Side-chain substitutions in a minibinder for an Icd-like protein

The target was the host cell division inhibitor Icd-like protein from Erwiniaceae, possibly a single domain of it.

Target sequence: MKMTQCKKHSLYVWRFGTTRIDDERETIKPQTVIAHTEHEARSSLDDYICYFAGKRPASPAEISTYQ

Starting binder sequence: NLALLLSSGILIIWAVIERPSGRVTVEAAGEPDLLDDSFNERASRFLMRELRKRGVTDPSEKLIKRIVKEFLRKEYGATPKRLVVFIEVVDEPQ

Structure prediction before any mutation:
Amino acid sequence: MKMTQCKKHSLYVWRFGTTRIDDERETIKPQTVIAHTEHEARSSLDDYICYFAGKRPASPAEISTYQ
Amino acid sequence: NLALLLSSGILIIWAVIERPSGRVTVEAAGEPDLLDDSFNERASRFLMRELRKRGVTDPSEKLIKRIVKEFLRKEYGATPKRLVVFIEVVDEPQ
């Protein structure tokens, strides 16, 4: 499998403005998630309404923290 | 329909600032999603020009918000009802 050559660029830091689903208030706070896909990232924030605001490749240090 | 977004919607500006250069990139989101494809580039260019003119490499959210409002007024004739600004500071990769 050739995953090792591609994994470096398949892990991203996903940027969201977030507000809690049960908070009808409009307090929007920043959150980032390290994930392979937007779907994975959004799944980790399932208590929140998420406004996607871009992504960037994860740094080597960030990749080392991903489990 | 951007004027409609500004009058009744939410505009979120995620400002990514590279250190030490102070280069800025804007990642914007709208609710409703009415931003055109060139918005980020034009906002980034304007914000970087204004910061460079002022000699600022470590801008506050307050300053960025003010500059973004100037951009929106000049480009669209309106300021947003709700504008949320986030700053992310990153070290330059090179």
């Amino acid at each position: 499998m050739k995953m090792t050559q591609c994994k470096k660029h398949s892990l991203y830091v996903w940027r969201f403005g977030t507000t809690r689903i049960d908070d009808e208030r409009e307090t929007i706070k920043p959150q980032t998630v390290i994930a392979h896909t937007e779907h994975e990232a959004r799944s980790s924030l399932d208590d929140y309404i998420c406004y996607f605001a871009g992504k960037r490749p994860a740094s080597p240090a960030e990749i080392s923290t991903y489990q | 329909n951007l004027a409609l977004l500004l009058s009744s919607g939410i505009l979120i500006i995620w400002a990514v600032i590279e250190r030490p250069s102070g280069r800025v990139t804007v990642e914007a989101a709208g609710e409703p999603d009415l931003l055109d494809d060139s918005f980020n580039e034009r906002a980034s260019r304007f914000l970087m020009r204004e910061l460079r003119k002022r000699g600022v490499t470590d801008p506050s959210e307050k300053l960025i918000k003010r500059i973004v409002k100037e951009f929106l007024r000049k480009e669209y004739g309106a300021t947003p009802k709700r504008l949320v600004v986030f700053i992310e500071v990153v070290d330059e990769p090179q």

Nothing was tested at the bench, and all structures and effects on binding described here were computed.

The first variant changed the binder's E to Q at positions 27 and 88. Predicted binding went down relative to the reference, the best design so far, which was then the starting binder. E88 had formed salt bridges with target R15 and R56, while E27 had only grazed target R15, A53 and G54. The variant could not be placed reliably on the target. Glutamine keeps the shape of glutamate without its charge, so weaker attraction to the arginines was a plausible cause.

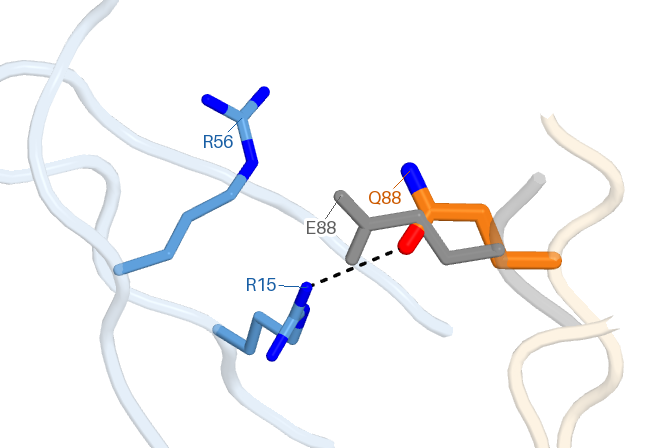
E to Q at position 88 beside target R15 and R56, with the old side chain gray, the new one orange and target residues blue. In every panel, a dashed line is a polar contact in that particular model; the description keeps to bonds found in a majority of the models.

The effect of I to V at position 10 with A to V at position 29 on predicted binding was detrimental, and the reference stood. Binder I10, in the first strand, had rested against target I28, and loop residue A29 had brushed target F52. The new arrangement was uncertain. Shortening one side chain may have loosened a hydrophobic contact, or branching the other may have crowded the interface.

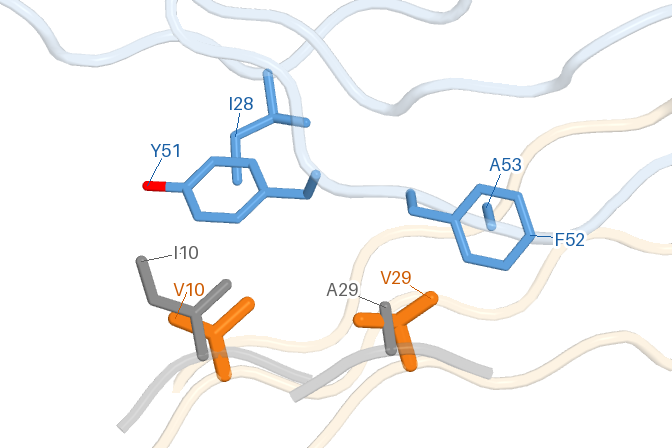
A to V at position 29 and I to V at position 10, with target I28, Y51, F52 and A53.

If W to E at position 14 and E to Q at position 88 were made together, binding would probably be severely compromised, so neither was kept. The binder's W14 had spread its ring across target R15, F16, P30, T32 and A53. No dependable binding geometry emerged without it. Glutamate offers little nonpolar surface and is costly to bury, which may explain why this pair fared worse than the earlier one that also neutralized E88.

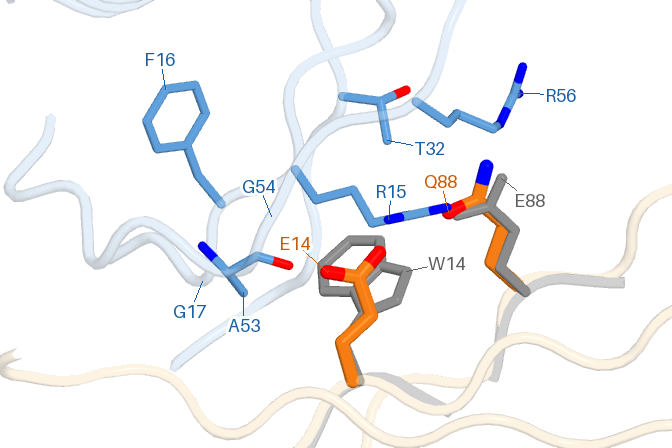
W to E at position 14 and E to Q at position 88, overlaid on the earlier design's pose, with target R15, F16, T32, A53 and R56.

For the variant with A to S at position 29 and V to R at position 90, the computed result was a gain in binding, and it became the reference. The binder's new serine hydrogen-bonded to the backbone of target F52, which alanine's side chain could not do, and binder E27 gained a salt bridge to target R15. These bonds may have accounted for the gain. The contacts did not explain any benefit from R90, which replaced a faint touch on target R56 with a positive charge near both R15 and R56.

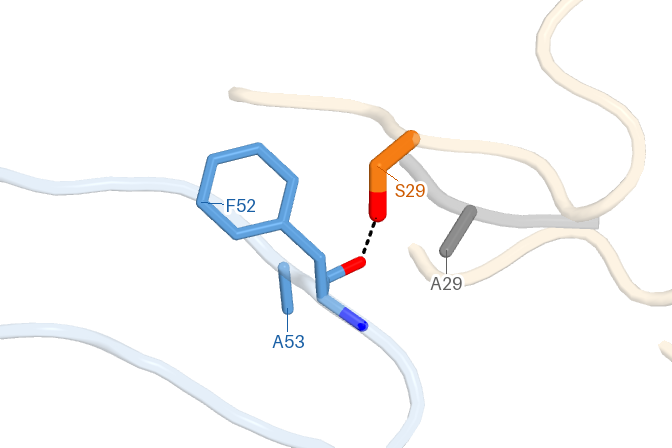
A to S at position 29, with target F52 and A53.

With W to N at position 14 and R to F at position 82 included, the binder was expected to underperform the reference by a wide margin. Binder W14 had covered target R15, P30, T32 and A53, whereas R82, in the fourth strand, had lightly met target E26, I28 and Y51. The variant's position on the target was unresolved, and it was dropped. A small polar asparagine probably could not replace the broad ring, although the charge lost at 82 may also have mattered.

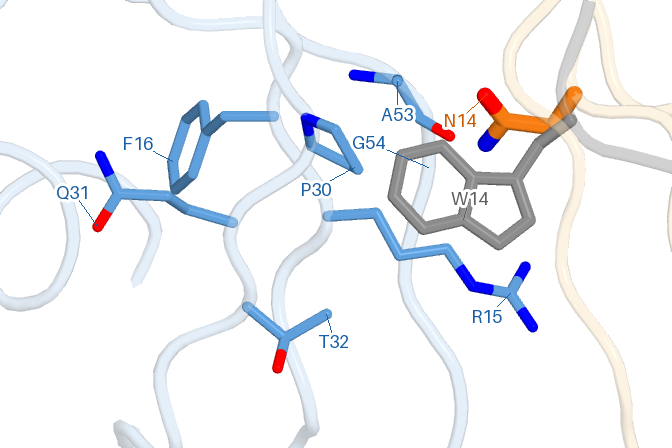
W to N at position 14, overlaid on the earlier design's pose, with target R15, F16, P30, T32 and A53.

When it came to E to L at position 27 with F to M at position 86, modelled binding got much worse, and the reference was retained. Leucine could not preserve the salt bridge from binder E27 to target R15. Methionine put a flexible chain in place of a rigid ring that had lain against target G17, I28, K29 and P30. With no trustworthy complex to inspect, the two effects could not be separated.

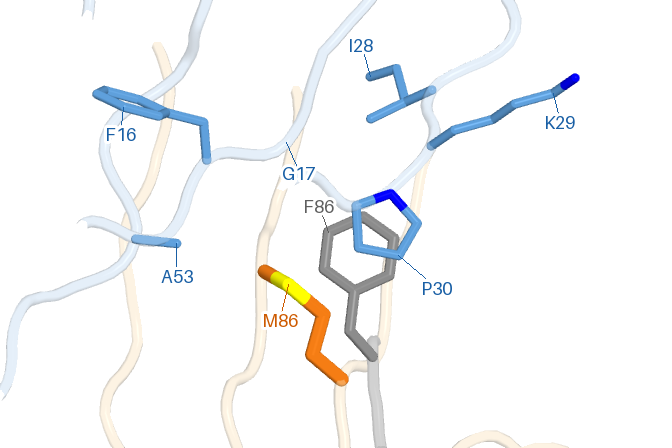
F to M at position 86, with target G17, I28, K29 and P30.

After E to Q at position 31 and R to M at position 82, predicted binding fell steeply, and both were discarded. Binder E31 had leaned on target Y51, and R82 had skirted target E26, I28 and Y51. The variant found no well-defined placement. Such modest contacts did not readily explain so large a loss, though both substitutions removed a charge, and the positive one at 82 may have complemented target E26.

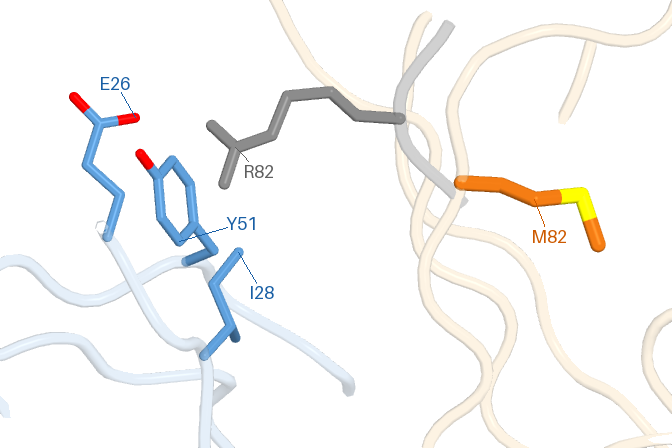
R to M at position 82, overlaid on the earlier design's pose, with target E26, I28 and Y51.

The computed effect of S to A at position 29 with R to A at position 82 was strongly detrimental to binding, leaving the reference unchanged. The first substitution removed the binder hydroxyl that had bonded to the backbone of target F52, and the second removed the long basic side chain near target E26. The resulting complex was too uncertain to show which mattered more.

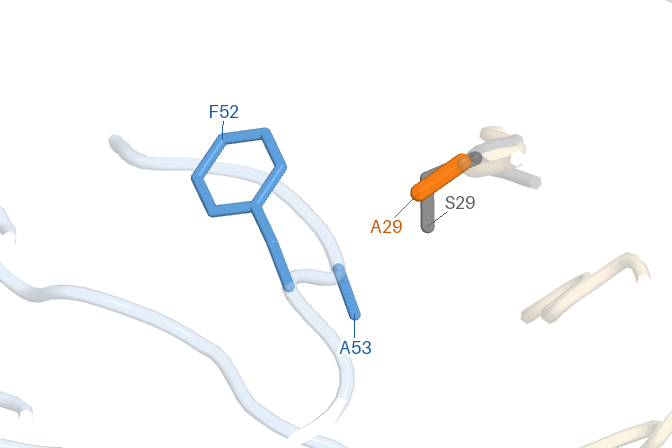
S to A at position 29, overlaid on the earlier design's pose, with target F52 and A53.

Had E to M at position 27 and R to Y at position 90 been adopted, binding would probably have been compromised, so the reference stayed. Binder M27 only skimmed target R15 and A53, where glutamate had made a salt bridge to R15. Binder Y90 held no lasting contact with the target. Removing the apparent repulsion at 90 thus brought no net benefit, which suggested that the acid at 27 was useful.

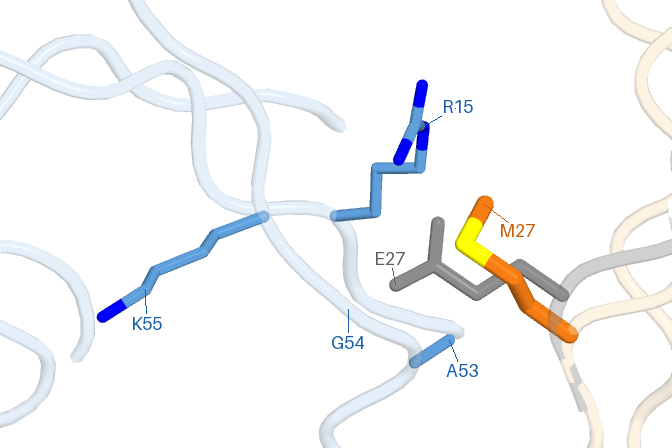
E to M at position 27, with target R15, A53, G54 and K55.

Pairing I to V at position 12 with V to M at position 84 gave a large predicted loss of binding relative to the reference, and the pair was set aside. These binder strand residues had made nonpolar contacts, I12 with target Y51 and A53, and V84 with target I28. The variant could not be located on the target with any certainty. Both substitutions preserved hydrophobicity, so size and shape appeared to matter at one or both sites.

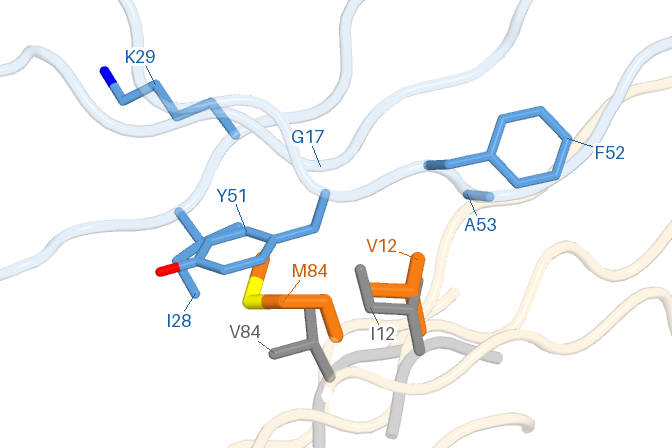
I to V at position 12 and V to M at position 84, with target I28, Y51, F52 and A53.

As long as it carried W to D at position 14 and E to W at position 88, the binder was predicted to bind far less well than the reference, which remained in place. A short acid replaced the ring that had covered target P30 and its neighbors, while a bulky neutral ring replaced the acid paired with target R15 and R56. No credible arrangement was found. Each site had seemingly received the chemistry suited to the other.

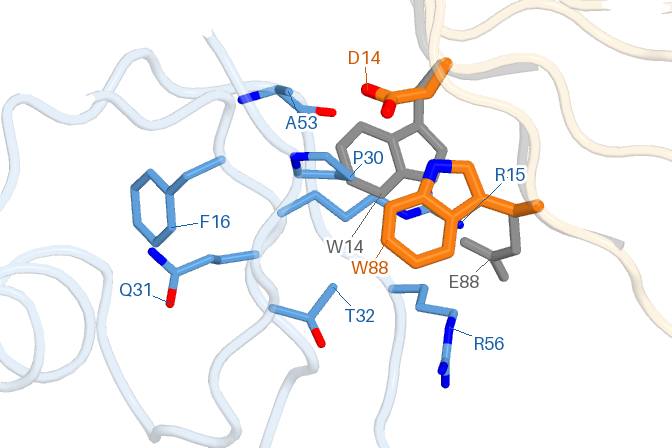
W to D at position 14 and E to W at position 88, overlaid on the earlier design's pose, with target R15, P30, T32, A53 and R56.

As for S to T at position 29 with E to D at position 88, computed binding got much worse, and neither was carried forward. Both substitutions kept the functional group, yet the binding geometry became unclear. Threonine's extra methyl may have obstructed the binder's hydrogen bond to the backbone of target F52, or aspartate may have been too short to bridge target R15 and R56.

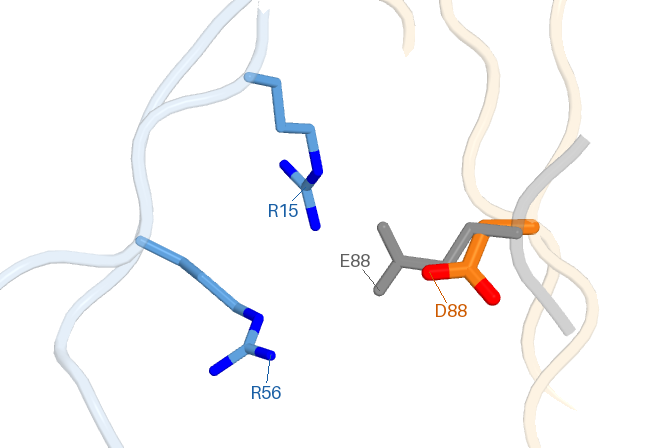
E to D at position 88, with target R15 and R56.

What followed R to Q at position 82 and E to N at position 88 was a sharp drop in predicted binding, so the reference held. Neutral amides replaced the binder's base near target E26 and its acid facing target R15 and R56. The variant had no convincing placement. Amides can form hydrogen bonds but not salt bridges, so the result was consistent with a need for charge at one or both positions.

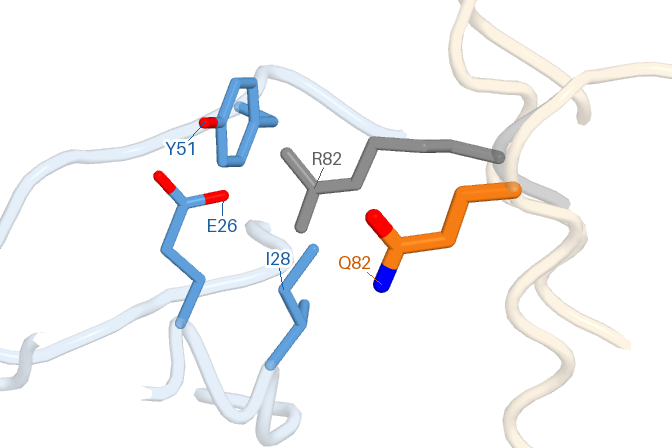
R to Q at position 82, with target E26, I28 and Y51.

The effect of R to K at position 82 with F to P at position 86 on modelled binding was strongly favorable, and this variant became the reference. Binder K82 kept the positive charge and hydrogen-bonded to the backbone of target E26, which arginine had hardly reached. Binder P86 retained only target P30 among phenylalanine's partners, but its ring may have stiffened the loop. Elsewhere, binder W14 settled against target F16 and binder E27 against target R15. Binder I12 and E31 lost contact with target Y51, and binder S29 lost its bond to target F52. The interface seemed to have shifted, and neither substitution could be credited alone.

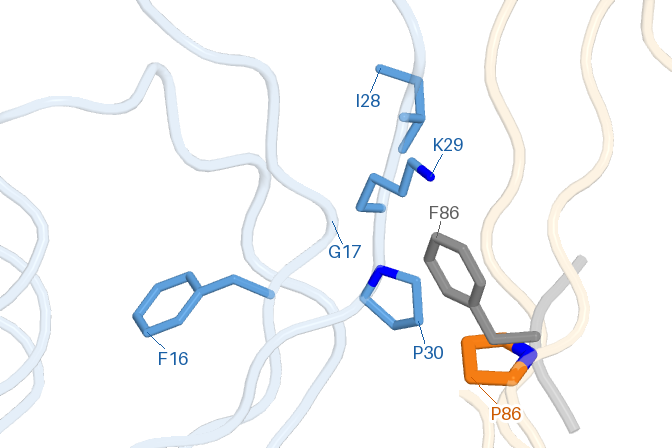
F to P at position 86, with target F16, G17, I28, K29 and P30.

If I to E at position 10 and R to D at position 90 were introduced, binding would probably be badly compromised, and the reference was therefore kept. Binder I10 now lay against target Y51, a nonpolar contact ill suited to glutamate. Aspartate at 90 might have been expected to attract target R15 and R56, but the variant's placement was unreliable. Any such benefit may have been outweighed by the change at 10.

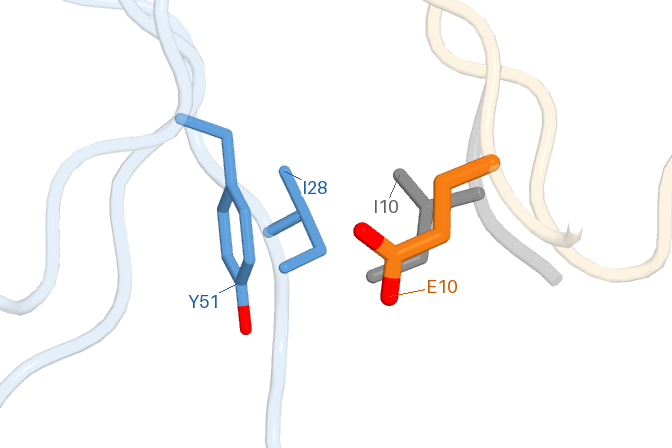
I to E at position 10, overlaid on the earlier design's pose, with target I28 and Y51.

For S to A at position 29 with A to V at position 78, the predicted result was near parity in binding, and the reference was not replaced. Binder residue 29 only grazed target F52, A53 and G54 as either serine or alanine, and residue 78 had no persistent target contact in either form. Binder E27 lost its close packing against target R15, at little apparent cost. The serine hydroxyl seemed dispensable once its hydrogen bond had gone.

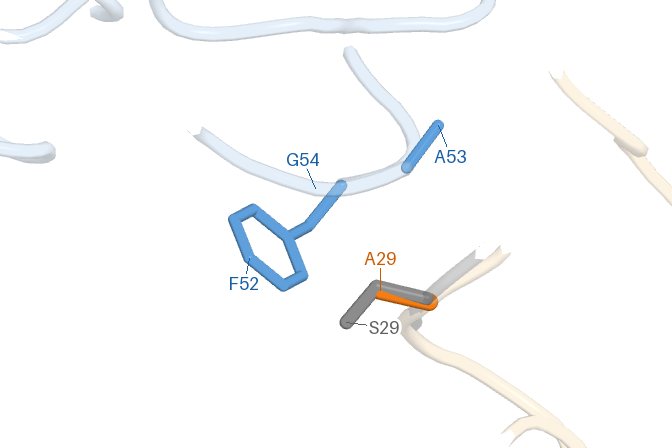
S to A at position 29, with target F52, A53 and G54.

The best design combined A to S at position 29, R to K at position 82, F to P at position 86 and V to R at position 90. It had a confidently modelled interface and was predicted to bind far better than the starting binder.

Final binder sequence: NLALLLSSGILIIWAVIERPSGRVTVEASGEPDLLDDSFNERASRFLMRELRKRGVTDPSEKLIKRIVKEFLRKEYGATPKKLVVPIEVRDEPQ

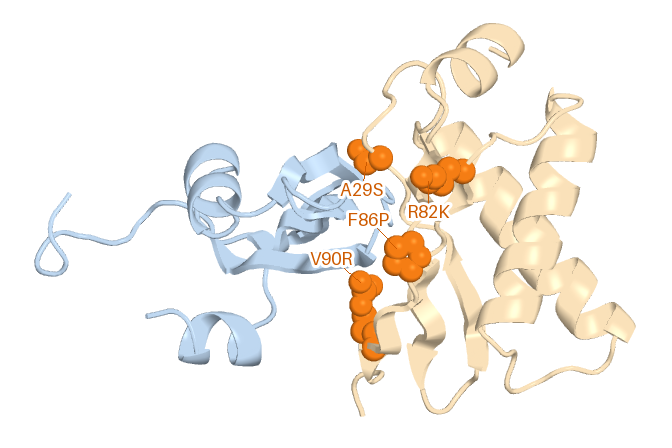
The whole final complex, with the target pale blue, the binder pale orange and side chains that differ from the start as orange spheres.

The predictions favored a binder with a broad aromatic side chain, W14, over target R15, F16, P30, T32 and A53, supported by branched hydrophobic residues: I10 on target Y51, I12 on target A53 and V84 on target I28. They favored full-length acids facing the target's arginines, with E27 paired to R15 and E88 to both R15 and R56. They also favored K82 at the backbone of target E26 together with P86 against target P30. A small residue sufficed at binder position 29, and the role of binder R90 remained unexplained.

Because substitutions came in pairs, the evidence on any single position was indirect. Within that limit, the predictions argued against small polar or acidic residues at binder position 14, uncharged residues at 27, 82 and 88, a shorter acid at 88, branching at 29, and resizing or charging the hydrophobic residues at 10, 12 and 84.